The target is a PadR N-terminal domain-containing transcription regulator from the Terrabacteria group.

Target sequence: MARTMSEPTYFILAALLDGPSHGYGVIKLAEQESGGRVRLAVGTLYGALDRLAGAGLVELDREETVQGRPRRYYRITPAGREAVTAEAERMRQAARAVTRRISPRTAQA

Starting nanobody, numbered sequentially along the chain: QLQLVESGGGLVQAGGSMRLSCAASRNVITYIMGWHRQAPGKQRELVAKIFYTHIKYADSVKGRFTISRDNTKNTVYLQMNSLKVEDTAVYYCAASDIDGEGTYWGQGTQVTVSS

Here is the predicted structure of the unmutated complex.
Amino acid sequence: MARTMSEPTYFILAALLDGPSHGYGVIKLAEQESGGRVRLAVGTLYGALDRLAGAGLVELDREETVQGRPRRYYRITPAGREAVTAEAERMRQAARAVTRRISPRTAQA
Amino acid sequence: QLQLVESGGGLVQAGGSMRLSCAASRNVITYIMGWHRQAPGKQRELVAKIFYTHIKYADSVKGRFTISRDNTKNTVYLQMNSLKVEDTAVYYCAASDIDGEGTYWGQGTQVTVSS
């Protein structure tokens, strides 16, 4: 029982690695890069962003008005980059534990 | 599960220093680690938290308290300097999930600052 970062959180942070984004951009990229497994409703996304901001992993980049409605852009913080990078490495190590044992190329050698 | 055990509390005179420790039963690098305190008749309040390079302090303790961690020992520390009578409280270690799924708490350690 060791997991503290959910798949939605992972892909939200990953979506912000290339620069600030608003909610629609994050939703689209998270769905695309998760292979369709992460599909976020707008309310769910902004709830997660608020929680991540409270934890110091993202922060408000700017707010602008689009057609009379506020649009918030978030960016990942240095702590957020460290967190998602560490999770990516953990997953890489977990994957290697399996793939090194079932690789057909290793069996031919 | 994750167990947190605080130590280092006790009686200290105002102006003194004290270091609290929080030993975790397993690796906590992926948790938001923090110290909270609760004075008699008051609500528990955040004192300090640390997650990777992100550190935050309550305004009332900035410049006097320092949170740190030693991941090789699964331990988080709170160095408390220039202690005041109003710092008297039970201090709790907390480990919080970044997804908001819950918080693990220690049983607390009493800090009493006398004038």
């Amino acid at each position: 029982m060791a997991r503290t970062m959910s798949e939605p959180t992972y892909f939200i942070l990953a979506a912000l690695l290339d620069g600030p984004s608003h909610g629609y951009g994050v939703i689209k990229l998270a769905e695309q890069e998760s292979g369709g497994r992460v599909r976020l409703a707008v309310g769910t996304l902004y709830g997660a962003l608020d929680r991540l901001a409270g934890a110091g992993l993202v922060e408000l980049d700017r707010e602008e008005t689009v057609q009379g409605r506020p649009r918030r852009y978030y960016r990942i913080t240095p702590a957020g980059r460290e967190a998602v990078t560490a999770e990516a490495e953990r997953m890489r190590q977990a994957a290697r534990a399996v793939t090194r044992r079932i690789s057909p190329r290793t069996a031919q050698a | 599960q994750l167990q947190l055990v605080e130590s280092g509390g006790g009686l200290v005179q105002a102006g003194g220093s004290m270091r609290l420790s929080c030993a975790a039963s397993r690796n906590v690098i992926t948790y938001i680690m923090g110290w909270h305190r609760q004075a008699p008749g008051k609500q528990r309040e955040l004192v300090a938290k640390i997650f990777y390079t992100h550190i935050k302090y309550a305004d009332s303790v900035k410049g006097r308290f320092t949170i740190s961690r030693d991941n090789t020992k699964n331990t988080v520390y709170l160095q408390m300097n220039s202690l005041k009578v109003e710092d008297t409280a039970v201090y709790y270690c907390a480990a919080s999930d970044i997804d908001g799924e819950g918080t693990y708490w220690g049983q607390g350690t009493q800090v009493t600052v006398s004038s």

All structures and binding effects described here are computed predictions, not measurements.

The first mutant carries T53S in the binder's CDR2. The starting design cannot be placed reliably on the target, so T53 has no contacts to describe. Following T53S, the binder is predicted to bind far more strongly. S53 hydrogen-bonds to the backbone of target A79 and engages target E82 through both its side chain and its backbone. Threonine also has a hydroxyl, so the likely difference is its extra methyl group, which may crowd this helix. The mutant becomes the reference, the best design so far, on which each new change is made and judged.

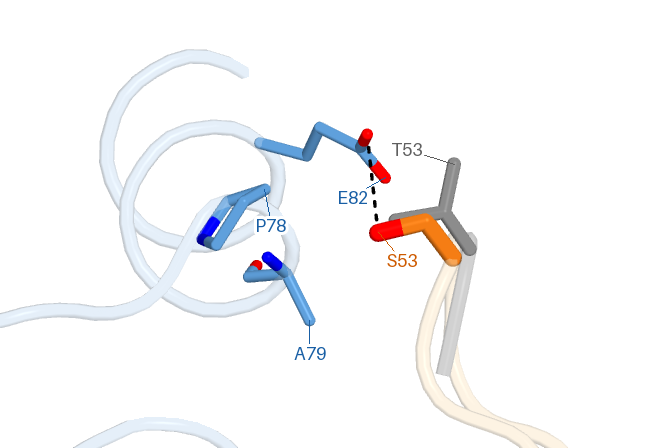
T53S beside target P78, A79 and E82, with the old side chain in gray, the new one in orange and target residues in blue. These views use one predicted model apiece and draw its polar contacts as dashes; the text counts only contacts that most of the models share.

S53F puts an aromatic ring in place of the serine that bonds to target A79 and E82. The prediction is much weaker binding than the reference. No reliable binding arrangement emerges, probably because phenylalanine lacks the hydroxyl and needs much more room. S53 stays.

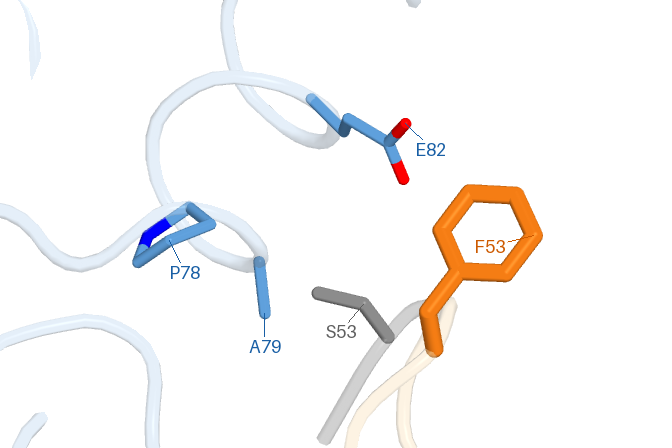
S53F with target P78, A79 and E82.

H54A shortens the neighboring CDR2 residue, which rests against target G56. This change is likely an improvement. A54 still lies against G56, so the contacts do not explain the gain, although a methyl group may fit more easily than a ring against the exposed backbone of a glycine. H54A joins T53S in the reference.

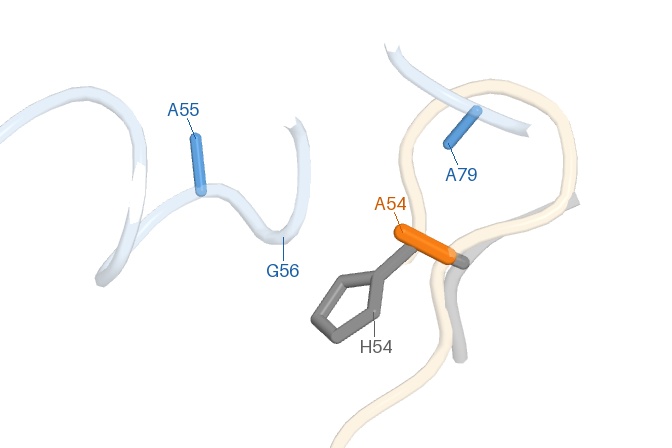
H54A with target A55, G56 and A79.

F51H alters a CDR2 ring that nestles against target L57 and A83. It appears to have essentially no effect on predicted binding. H51 keeps the L57 contact, loses A83 and forms a hydrogen bond to the backbone of target A55. The new polar bond may roughly repay the lost hydrophobic contact. The reference keeps F51.

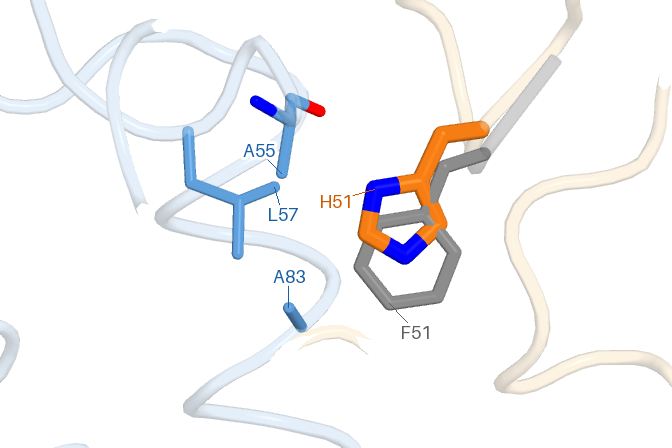
F51H with target A55, L57 and A83.

In CDR3, I98W enlarges a side chain that sits among target M5, L52 and L57. With this change, the binder is expected to bind more weakly. W98 retains L52 but trades M5 and L57 for target T9 and A55. Elsewhere, binder F51 gains contact with A55, while binder D99 loses its hydrogen bonds and packing with target S6. The bulky ring seems to displace its own neighbor, which shows why contacts beyond the changed position need checking. I98 is retained.

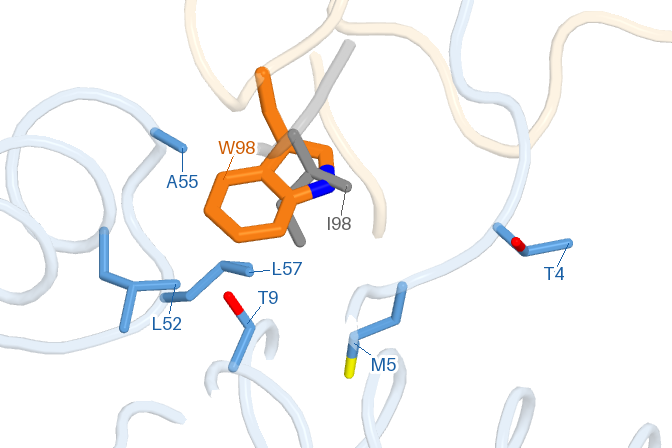
I98W with target M5, T9, L52, A55 and L57.

S53G removes the side chain from the serine that hydrogen-bonds to target A79 and E82. Computed binding is weakened relative to the reference. G53 only grazes those two residues, and binder Y52 loses its contact with A79. Small size alone is apparently not enough here, and the hydroxyl probably helps hold the loop against the helix. The change is dropped.

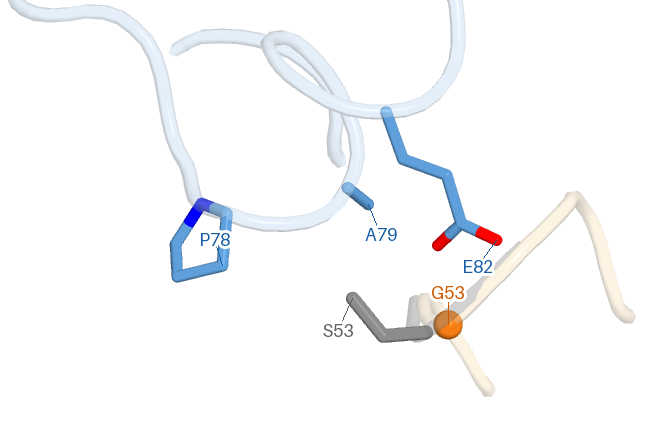
S53G with target P78, A79 and E82.

G100D adds an acidic side chain in CDR3, where glycine just brushes target R51. The prediction suggests a wash. D100 lies against R51, but no salt bridge is seen. Any attraction between the opposite charges may be offset by the cost of shedding water or restricting the loop. G100 stays.

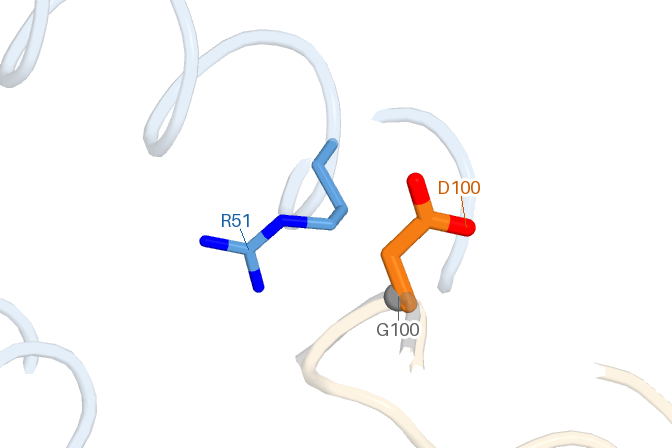
G100D with target R51.

E101R reverses the charge of a CDR3 residue that makes only glancing contact with target R3. The change appears to improve modelled binding. R101 lies along R3 and hydrogen-bonds to the backbone of target T4. Two positive charges are now close together, but the packing and the backbone bond plausibly outweigh their repulsion, so charge alone would have been a poor guide. E101R is carried forward with T53S and H54A.

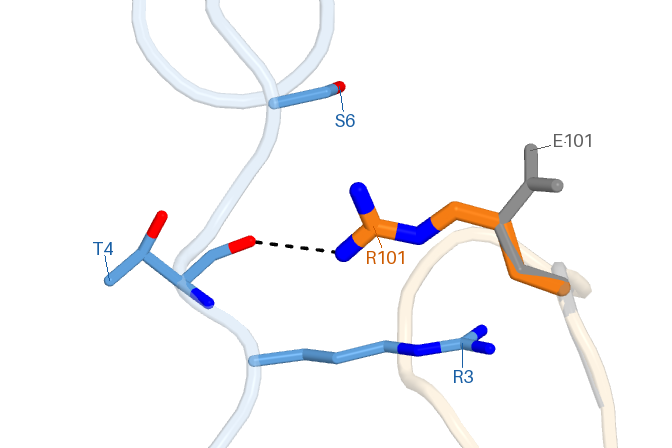
E101R with target R3, T4 and S6.

D99Q replaces a CDR3 aspartate that sits against target S6 and hydrogen-bonds to its backbone, its side chain and target T9. Following D99Q, the binder is predicted to bind more weakly. Q99 touches target M5 and S6 but makes none of those bonds, and new contacts from binder R26 to target M1 and binder Y31 to target R3 do not compensate. A short carboxylate probably fits this cluster of hydrogen-bond donors better than a longer, neutral amide. D99 is kept.

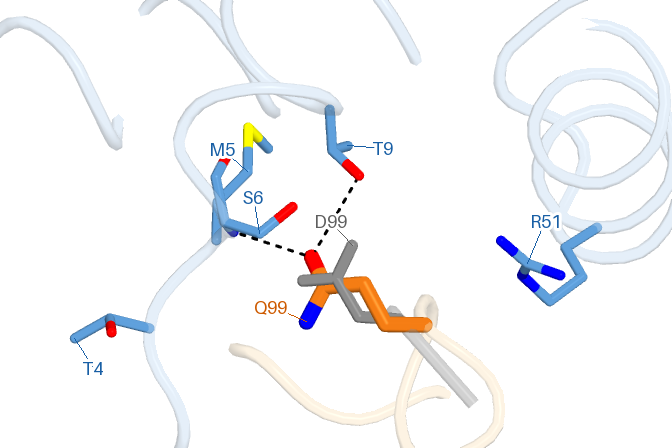
D99Q with target M5, S6 and T9.

R26K exchanges one basic residue for another at a CDR1 position that has no lasting target contact in the reference. Predicted binding is about unchanged. K26 finds no steady partner either, as might be expected for a conservative change outside the main interface. The reference keeps R26.

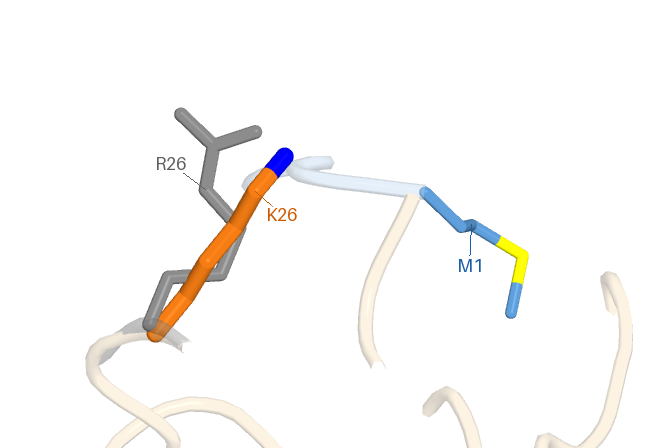
R26K with target M1.

Also in CDR1, I32V trims a carbon from a side chain that leans on target A55. This change is likely neutral. V32 scarcely reaches A55, while binder R26 picks up a contact with target M1. Either the A55 contact contributes little or the two differences cancel. I32 remains.

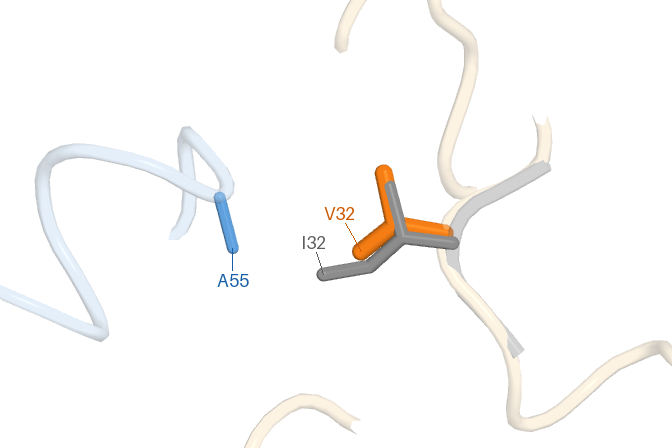
I32V with target A55.

Y52R replaces the CDR2 tyrosine that spreads across target A79, E82, A83 and A86. It appears to impair predicted binding. R52 holds on to E82 and A83 but loses A79 and A86, and forms no salt bridge with E82. This alanine-rich helix face probably suits a broad aromatic ring better than a flexible, charged chain. Y52 stays.

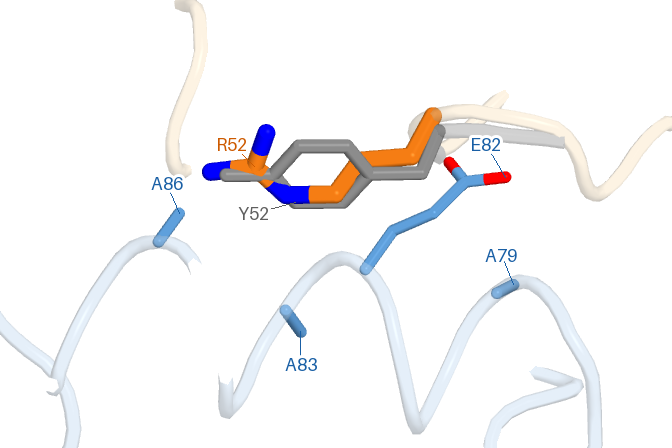
Y52R with target A79, E82, A83 and A86.

S53V introduces a branched, nonpolar side chain where serine bonds to target A79 and E82. With valine here, the binder is expected to bind far more weakly. V53 presses against target P78 and A79 with none of the hydrogen bonds, and binder R26 gains contact with target M1. Valine has nearly the shape of the original threonine, which supports the idea that branching is poorly tolerated here, in addition to the cost of losing the hydroxyl. The serine is retained.

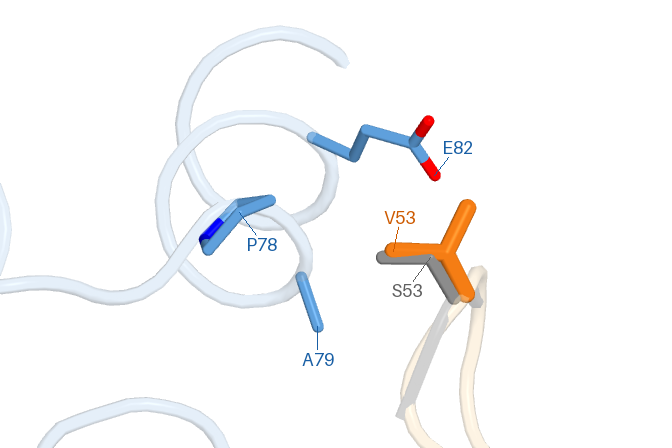
S53V with target P78, A79 and E82.

D97W places a large ring in CDR3, where aspartate lightly touches target R3. Modelled binding falls below that of the reference. W97 settles against target A2 and R3, but binder R101 loses its hydrogen bond to the backbone of target T4. As with I98W, the tryptophan's new contacts seem to cost a more useful bond nearby. D97 stays.

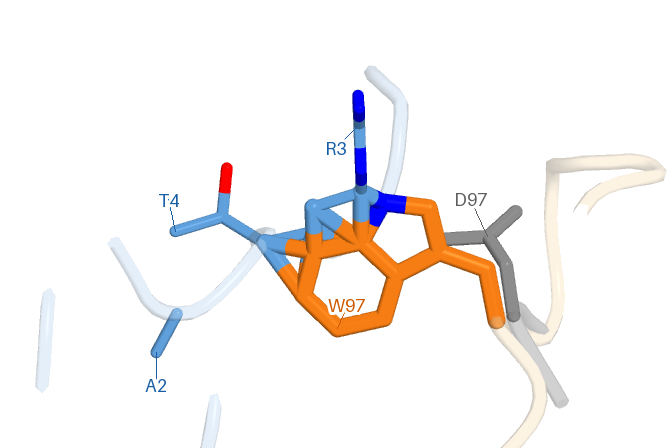
D97W with target A2, R3 and T4.

G100D returns, now with R101 next door, again replacing a glycine that skims target R51. It is likely a wash. D100 rests on R51 as before, and binder Y31 gains contact with target R3. The agreement between the two backgrounds suggests that an aspartate here offers little net benefit, and it is not carried forward.

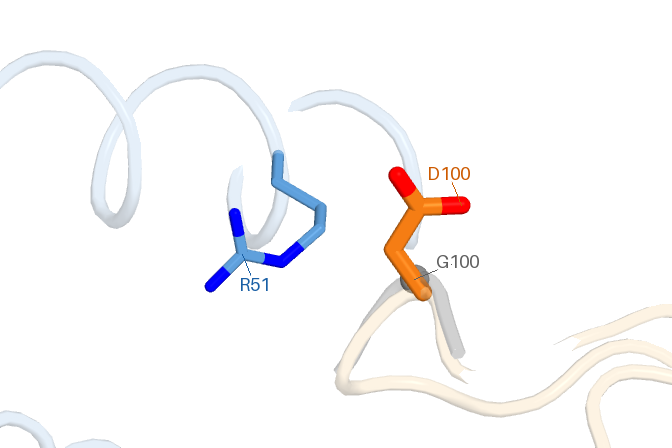
G100D in the R101 background, with target R51.

F51P substitutes proline for the ring that contacts target L57 and A83. The change appears to impair computed binding severely. The mutant cannot be positioned with confidence, so its contacts are unknown. Histidine was tolerated here, but proline removes both the flat ring and the backbone NH, and it may distort the start of CDR2. F51 is kept.

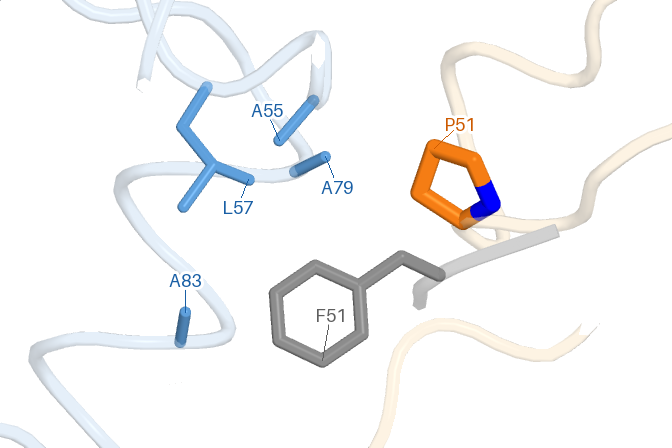
F51P laid onto the reference's pose, with target A55, L57, A79 and A83.

D99I puts a hydrophobic side chain in place of the aspartate that hydrogen-bonds to target S6 and T9. Following D99I, the binder is predicted to bind far more weakly. No dependable model of the complex results. Isoleucine's side chain cannot accept hydrogen bonds and may leave the target's polar groups covered but unpaired, which would fit its faring worse than glutamine. The reference is unchanged.

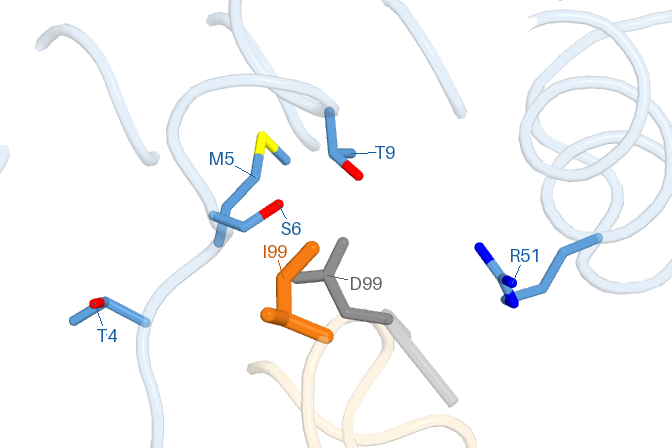
D99I laid onto the reference's pose, with target M5, S6 and T9.

The best design overall combines T53S, H54A and E101R. It has a confidently modelled interface and is predicted to bind far better than the starting nanobody.

Final sequence: QLQLVESGGGLVQAGGSMRLSCAASRNVITYIMGWHRQAPGKQRELVAKIFYSAIKYADSVKGRFTISRDNTKNTVYLQMNSLKVEDTAVYYCAASDIDGRGTYWGQGTQVTVSS

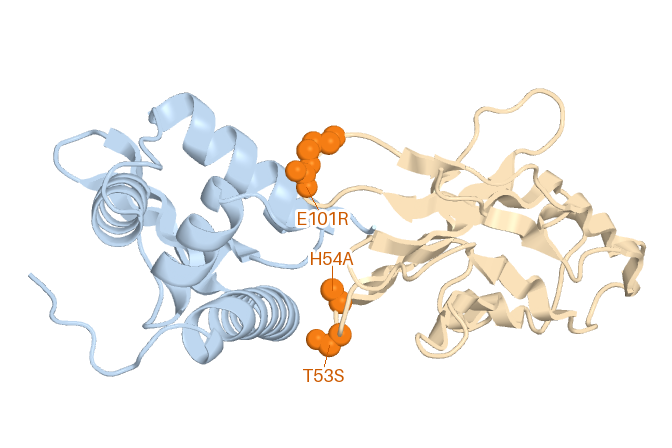
The final complex, with the target in pale blue, the binder in pale orange and the side chains that differ from the start as orange spheres.

The predictions favor a binder that holds this target mainly through CDR2 and CDR3. In CDR2, they favor a small, unbranched hydroxyl side chain at position 53, where serine bonds to target A79 and E82. Around it, they favor a flat ring at 51 against target L57, tyrosine at 52 across the helix face from target A79 to A86, and alanine over histidine at 54 beside target G56. In CDR3, they favor a moderately sized aliphatic residue at 98 against target L52 and L57, aspartate at 99 for target S6 and T9, and arginine at 101 to reach the backbone of target T4.

The changes tried at binder positions 26, 32 and 100 make little predicted difference. The predictions disfavor branching, bulk or glycine at 53, proline at 51, arginine at 52, and giving up the carboxylate at 99. They also disfavor tryptophan at 97 or 98, where new packing comes with the loss of hydrogen bonds elsewhere in the loop.